Substitutions in an antibody Fv against a C2H2-type domain-containing protein

Target, a C2H2-type domain-containing protein or one domain of it: MFNIVGKLRCPVCAKPIQLEDKVFIDIINTVIHQKCYYQSPYYHIPKKDEGTFKKILLKYPFFIDC

Starting Fv (heavy chain H:, light chain L:, each numbered sequentially): VH: QVQLVQSGAEVKKPGASVKVSCKASGYTFTDLYMHWVRQAPGQGLEWMGEIDAETGKTNYNEKFKSRVTMTRDTSTSTVYMELSSLRSEDTAVYYCARLNYGGTLDLWGQGTTVTVSS VL: DIQMTQSPSSLSASVGDRVTITCRASQGISNFVAWYQQKPGKAPKLLIYSSSRLQTGVPSRFSGSGSGTDFTFTISSLQPEDIATYYCQQAYDPSYTFGQGTKLEIK

Modelled complex:
Amino acid sequence: MFNIVGKLRCPVCAKPIQLEDKVFIDIINTVIHQKCYYQSPYYHIPKKDEGTFKKILLKYPFFIDC
Amino acid sequence: QVQLVQSGAEVKKPGASVKVSCKASGYTFTDLYMHWVRQAPGQGLEWMGEIDAETGKTNYNEKFKSRVTMTRDTSTSTVYMELSSLRSEDTAVYYCARLNYGGTLDLWGQGTTVTVSS
Amino acid sequence: DIQMTQSPSSLSASVGDRVTITCRASQGISNFVAWYQQKPGKAPKLLIYSSSRLQTGVPSRFSGSGSGTDFTFTISSLQPEDIATYYCQQAYDPSYTFGQGTKLEIK
């Protein structure tokens, strides 16, 4: 299992998610930039949590423990 | 020295509120979450909720959501948990604990005994 | 919420015994289990995280294993100071559910 930091991409902009990026996590555990979530006309999966990616990794360690 | 120091024991009547403080020292307070966990006499650990020390954003156990309020003061590195409409079954030791990487509560306060009696 | 079922609820063992406590999650949680020790009158103390990783300063007689739903906590040679209640906790999602605890006594 590989370190996901720098390899996880926002599904809207396709850019790597950085530790200080502000993100949402949705109900199916997809991480998305907060700006991208609001700006996309096509992304409608409900969010369940938010924070910087660093804060999300604290609460959802399954992203980094590989 | 890295530590969490809680306010002292409280005795309350049913229907009152209690506010317990938890002061952090020896680490960057805003980097992590603070959790509250309680333990009734002779019982197990019960998670009450969490607060992001940086933003003040909270996530509560549904059981307590209508009665609990967690706040923080970044200038004093202190978290507060307030429980309202107290009942006798709220008699417990209340702990603060910080969430660290790996999803773990690696540092705990000494506990605050709250006794609710008629 | 993810339920954590701990077994046994209590046990007695002799100094030097190998002690095993198990914890079962109601769904797959990979290796995201922590184990805590709580001595009478004291706050809980983290011993094991990520199923098998030893917290700094914890004696090597403590260990953990497991992945998925079934997790084991072991004391390889029980010491008198290990009298405590032990709790597992899931760290997979932010509901942070604890097991009900295992009270360990020394014969």

Every structure and every effect on binding described here comes from computation, not experiment.

1. Would H:Tyr33→Phe leave the antibody binding the target any differently from the starting design? Result: Yes, more strongly, by prediction. Either ring in CDR-H1 rests against target Lys55, Leu58 and Lys59, so the hydroxyl appears dispensable. Elsewhere, H:Leu99 loses its packing with target Lys59 and H:Lys57 approaches that like charge, neither of which explains the gain. This candidate becomes the parent, the design on which further substitutions are made.

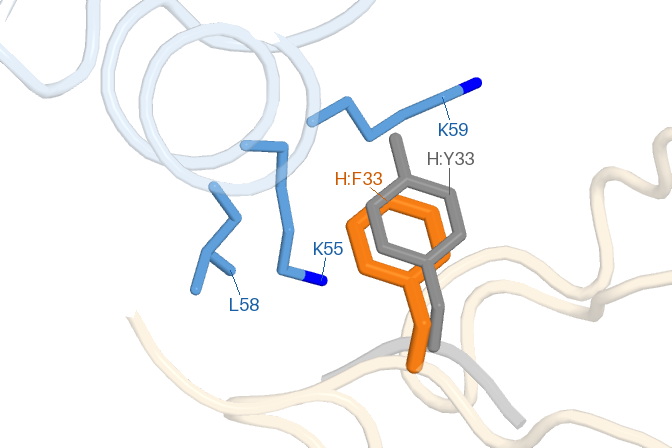
H:Tyr33→Phe, with the old side chain gray, the new one orange, and target Lys55, Leu58 and Lys59 blue. Throughout, dashed lines are the polar contacts of just the one model drawn; the discussion ignores those that don't recur across predictions.

2. How does H:Asp52→Ala + H:Tyr101→Glu affect complex formation? Result: It is predicted to be strongly disfavoured, and the parent stays. In the parent, H:Asp52 forms a salt bridge with target Lys55, and H:Tyr101 lies against target Met1, Phe2 and Leu58. The candidate cannot be placed reliably on the target. Removing a charge pair and putting a carboxylate beside nonpolar residues could each contribute.

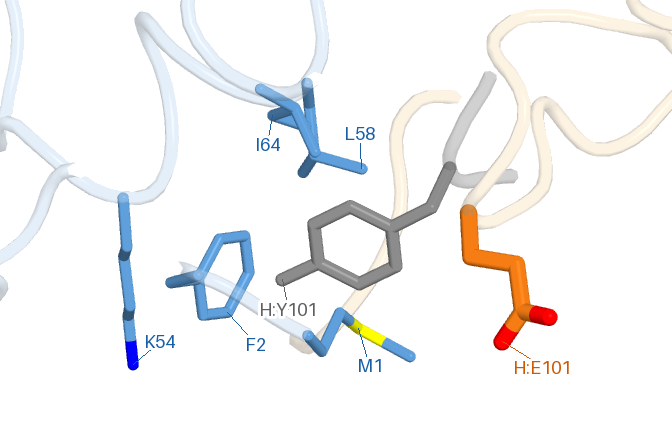
H:Tyr101→Glu overlaid on the parent's pose, near target Met1, Phe2 and Leu58.

3. Should H:Asp31→Val + H:Phe33→Leu + H:Asp52→Ser + H:Tyr101→Phe go into affinity maturation? Result: No; it severely undermines predicted binding. No dependable bound structure emerges. The set removes the ring lying against target Lys55, Leu58 and Lys59 and the H:Asp52 charge paired with Lys55. It also replaces the lightly engaged H:Asp31 and strips the hydroxyl from H:Tyr101, so no single substitution can be blamed.

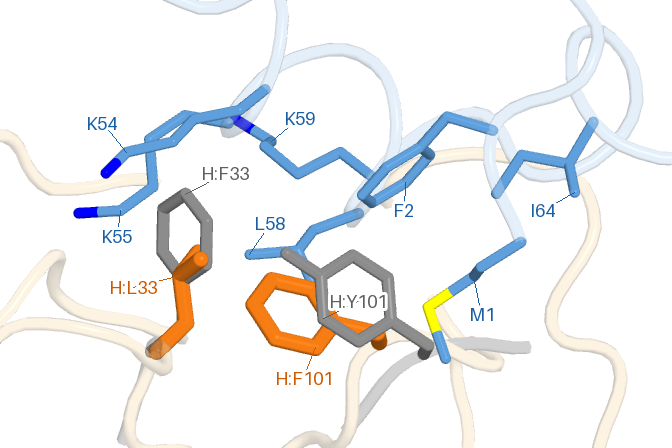
H:Tyr101→Phe + H:Phe33→Leu overlaid on the parent's pose, near target Phe2, Lys55, Leu58 and Lys59.

4. Is H:Leu32→Tyr likely to make the antibody stickier toward the target? Result: Yes, it is predicted to be stickier, and it becomes the parent. Leucine packs against target Leu58, whereas tyrosine only grazes Lys55 and Leu58. H:Tyr101 meanwhile gains contact with target Leu57, so the benefit may be indirect.

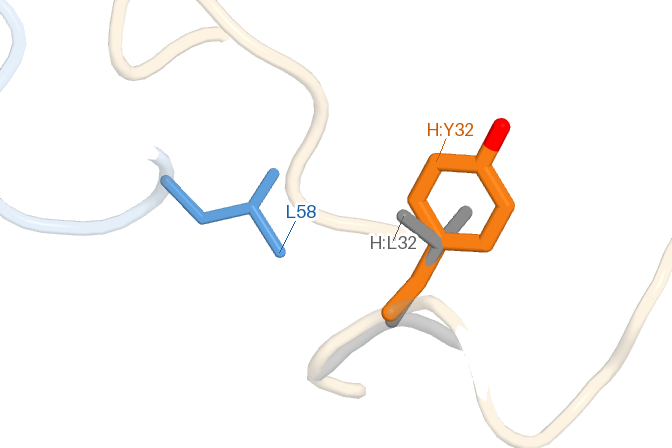
H:Leu32→Tyr beside target Leu58.

5. Up, down, or flat: predicted binding after H:Asn100→Gly? Result: Flat, so the parent stays. Either residue at this CDR-H3 position merely brushes target Leu58. Nearby changes may cancel: H:Tyr32 replaces H:Phe33 against that leucine, while H:Glu54 gains a salt bridge to target Lys22 and H:Lys57 loses its bridge to target Asp49.

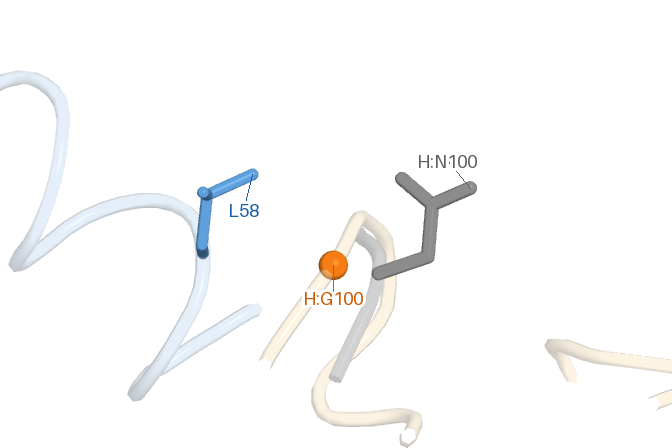
H:Asn100→Gly beside target Leu58.

6. Would H:Glu54→Asp leave the antibody binding any differently from the parent? Result: No, essentially no differently in the prediction, and it is not kept. The shorter CDR-H2 side chain gives up the salt bridge to target Lys55. That lysine still pairs with H:Asp52, which may cushion the loss.

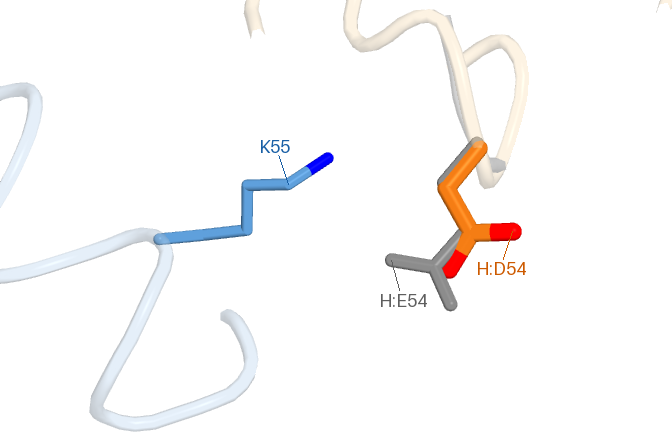
H:Glu54→Asp beside target Lys55.

7. What does H:Asn59→Gln do to complex formation? Result: It is predicted to leave it essentially unaffected, and the parent stays. Asparagine has no consistent partner, while the longer glutamine hydrogen-bonds to target Lys59. Such a bond may do little more than replace one with water.

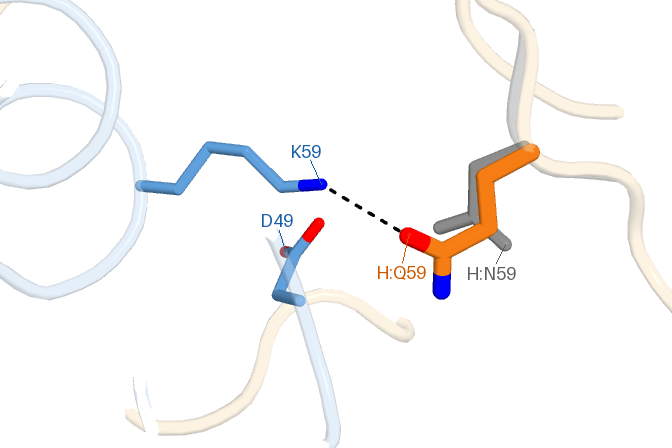
H:Asn59→Gln with target Asp49 and Lys59.

8. Should H:Asp31→Met go into affinity maturation? Result: No; modelled binding falls sharply. In this parent, the CDR-H1 aspartate forms a salt bridge with target Lys54. Methionine only skims target Lys55 and Leu58, so leaving Lys54 without its polar partner is a plausible cause.

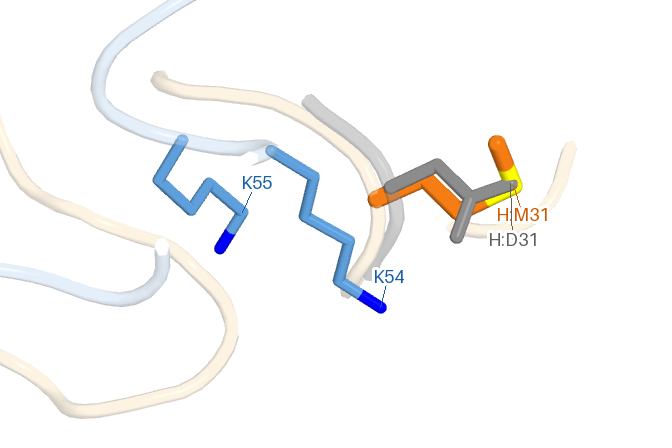
H:Asp31→Met with target Lys54 and Lys55.

9. Is H:Asn59→Gln + H:Asn100→Gly + H:Tyr101→Leu + L:Phe32→Tyr likely to make the antibody stickier? Result: Yes, stickier by prediction, and all four enter the parent. L:Tyr32 keeps the ring's contact with target Pro61 and Phe62 and adds packing and a hydrogen bond with Asp65. H:Gln59 hydrogen-bonds to target Asp49, and H:Gly100 stays peripheral. H:Leu101 retains target Phe2 but gives up Leu57, Leu58 and Ile64. The first two substitutions are neutral alone, suggesting that the gain lies in the other two or in the combination.

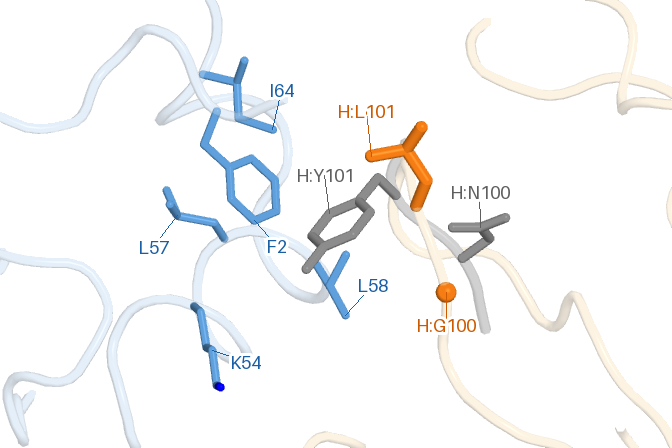
H:Tyr101→Leu + H:Asn100→Gly with target Phe2, Leu57, Leu58 and Ile64.

10. Up, down, or flat: predicted binding after H:Tyr32→Glu? Result: Far down, so tyrosine stays. Its ring now rests on target Leu58, whereas glutamate hardly reaches Lys55 or Leu58. H:Glu54 also loses its links to target Lys22 and Thr52. Since leucine and tyrosine both serve here, a charge probably suits this nonpolar neighbour poorly.

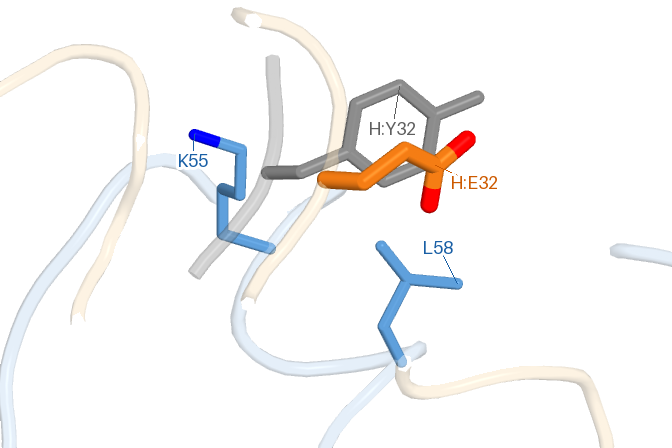
H:Tyr32→Glu with target Lys55 and Leu58.

11. Would H:Leu101→Ile leave the antibody binding any differently from the parent? Result: No, computed binding is about the same, and leucine stays. Contact shifts from target Phe2 to Met1, apparently trading one hydrophobic neighbour for a comparable one.

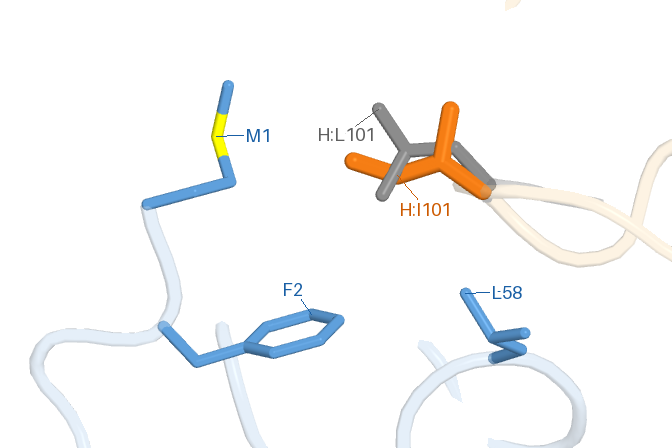
H:Leu101→Ile with target Met1, Phe2 and Leu58.

12. How does H:Ala53→Pro + H:Gln59→Met affect complex formation? Result: It is predicted to be favoured, and both join the parent. Neither alanine nor proline makes lasting target contact. Methionine gives up the hydrogen bond to target Asp49 and sits loosely by Lys48, Asp49 and Lys59, while H:Glu50 gains packing against that last lysine. Proline might stiffen CDR-H2, but the contacts do not settle the cause.

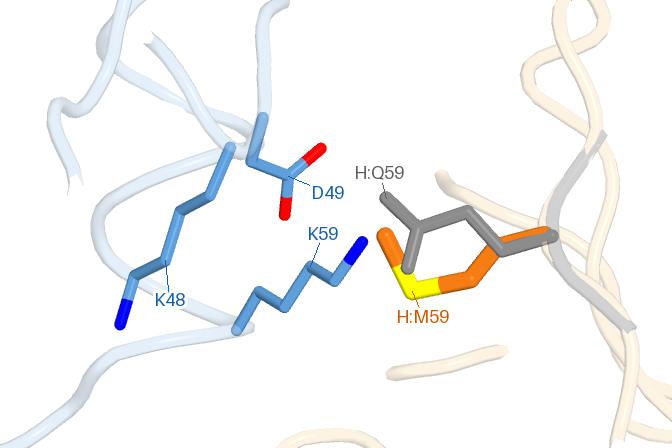
H:Gln59→Met with target Lys48, Asp49 and Lys59.

13. Should H:Gly103→Trp go into affinity maturation? Result: No; it is predicted to undermine binding badly. This CDR-H3 glycine forms a backbone-to-backbone hydrogen bond with target Leu58, and with tryptophan no trustworthy binding arrangement is found. So close an approach probably leaves no room for a bulky ring.

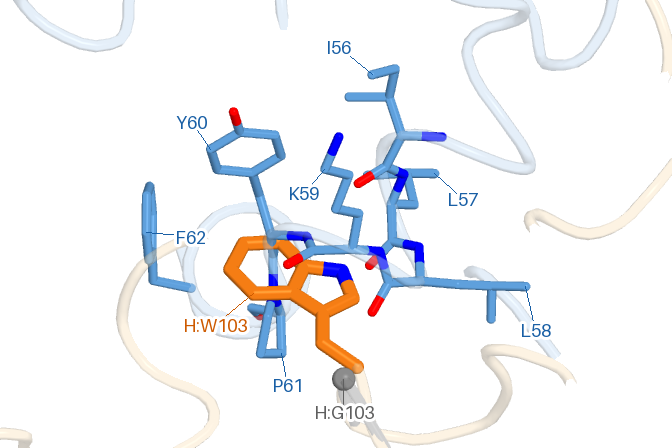
H:Gly103→Trp overlaid on the parent's pose, with target Ile56 through Phe62.

14. Is H:Phe33→Leu + H:Leu101→Tyr likely to make the antibody stickier? Result: No, it is expected to be far less sticky, and the parent stays. H:Leu33 holds target Lys55 and Lys59 but loses Ile56, while H:Tyr101 keeps target Leu58 and adds Phe2. Earlier parents carry H:Tyr101, so suspicion falls on the lost phenylalanine ring, though that change is not tested alone.

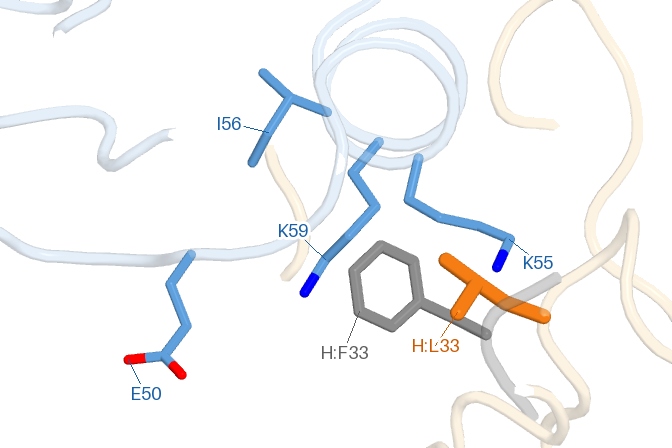
H:Phe33→Leu with target Glu50, Lys55, Ile56 and Lys59.

15. Up, down, or flat: predicted binding after H:Asp31→Ile + H:Glu54→Gln + H:Leu99→Tyr + H:Leu101→Tyr? Result: Steeply down, and none is kept. The set removes acids paired with target Lys54, Lys22 and Lys55 and enlarges the side chains meeting target Lys59 and Leu58. Lost charge pairing or crowding could be responsible, but the modelled complex is too uncertain to tell.

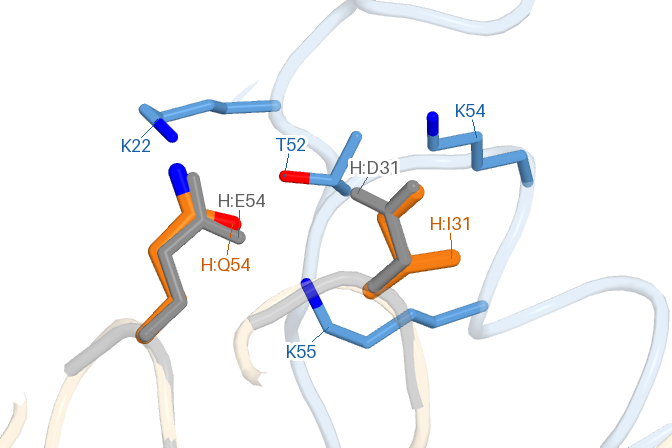
H:Glu54→Gln + H:Asp31→Ile overlaid on the parent's pose, with target Lys22, Thr52, Lys54 and Lys55.

16. Would L:Pro94→Leu leave the antibody binding any differently from the parent? Result: Yes, more strongly in the model, making this the new parent. In CDR-L3, proline touches target Lys59 and Tyr60, and leucine only Tyr60. However, H:Leu101 and L:Tyr49 now reach target Ile64, and H:Gly102 gains a backbone hydrogen bond with target Leu58. A small reseating of the interface may outweigh losses such as the hydrogen bond from L:Tyr32 to target Asp65.

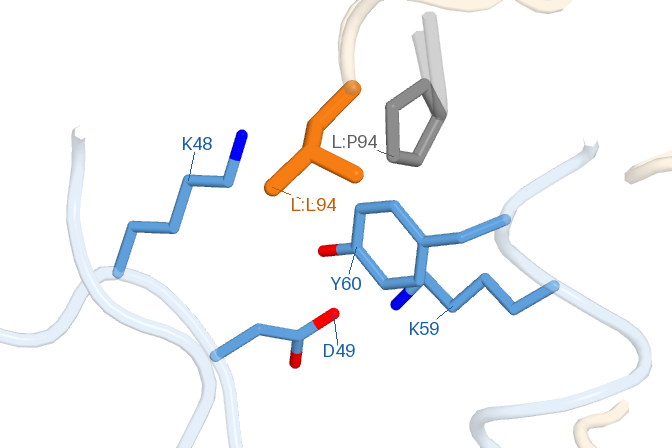
L:Pro94→Leu with target Lys48, Asp49, Lys59 and Tyr60.

17. What does H:Leu99→Gly do to complex formation? Result: It is predicted to be disfavoured, so leucine stays. Glycine loses the packing against target Lys59 and scarcely meets Leu58, while H:Glu54 lets go of target Lys22 and Thr52. Leucine probably covers the lysine's hydrocarbon stem and may steady CDR-H3.

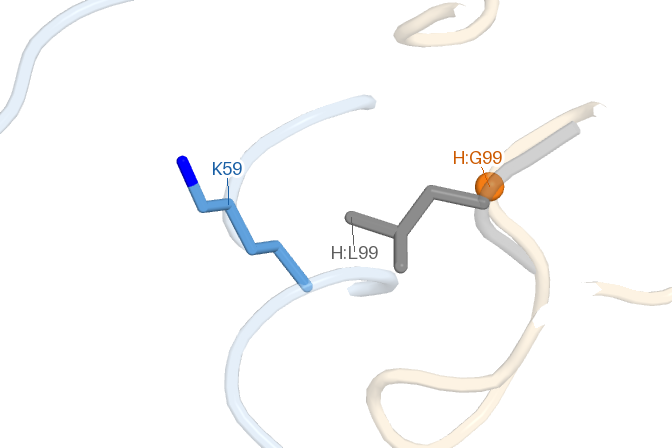
H:Leu99→Gly beside target Lys59.

18. Should H:Asp31→Ser go into affinity maturation? Result: Optional; predicted binding seems unaffected, and the parent keeps aspartate. Serine still lies against target Lys54 and replaces the salt bridge with a hydrogen bond. Set beside the methionine result, this suggests that a small polar partner matters more than charge.

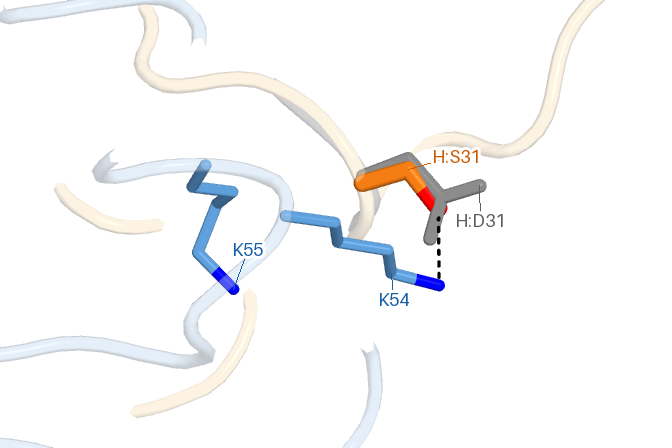
H:Asp31→Ser with target Lys54 and Lys55.

The best design overall is candidate 16, predicted to bind far better than the start. It carries H:Leu32→Tyr + H:Tyr33→Phe + H:Ala53→Pro + H:Asn59→Met + H:Asn100→Gly + H:Tyr101→Leu + L:Phe32→Tyr + L:Pro94→Leu.

Its sequence: VH: QVQLVQSGAEVKKPGASVKVSCKASGYTFTDYFMHWVRQAPGQGLEWMGEIDPETGKTMYNEKFKSRVTMTRDTSTSTVYMELSSLRSEDTAVYYCARLGLGGTLDLWGQGTTVTVSS VL: DIQMTQSPSSLSASVGDRVTITCRASQGISNYVAWYQQKPGKAPKLLIYSSSRLQTGVPSRFSGSGSGTDFTFTISSLQPEDIATYYCQQAYDLSYTFGQGTKLEIK

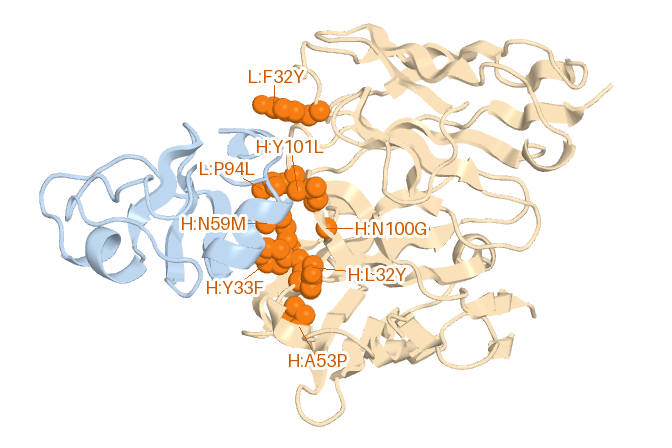
The final complex, with the target pale blue, the antibody pale orange and the substituted side chains as orange spheres.

Against this target, the predictions favour polar partners for the lysines combined with nonpolar packing around them. H:Asp31 meets target Lys54, where serine also serves. H:Asp52 and H:Glu54 pair with target Lys55, with aspartate tolerated at H:54, and H:Glu50 pairs with target Lys59.

For packing, they favour phenylalanine at H:33 against target Lys55, Ile56 and Lys59, tyrosine at H:32 by target Leu58, and leucine at H:99. Leucine or isoleucine suits H:101, near target Met1 and Phe2. H:Gly102 and H:Gly103 bring their backbone up to target Leu58, while L:Leu94 and L:Tyr32 cover target Tyr60 through Phe62.

The predictions argue against methionine at H:31, an acid at H:32, glycine at H:99 and bulk at H:103. Removing the H:Phe33 ring or the H:Asp52 charge also looks risky, although that evidence comes only from combined substitutions.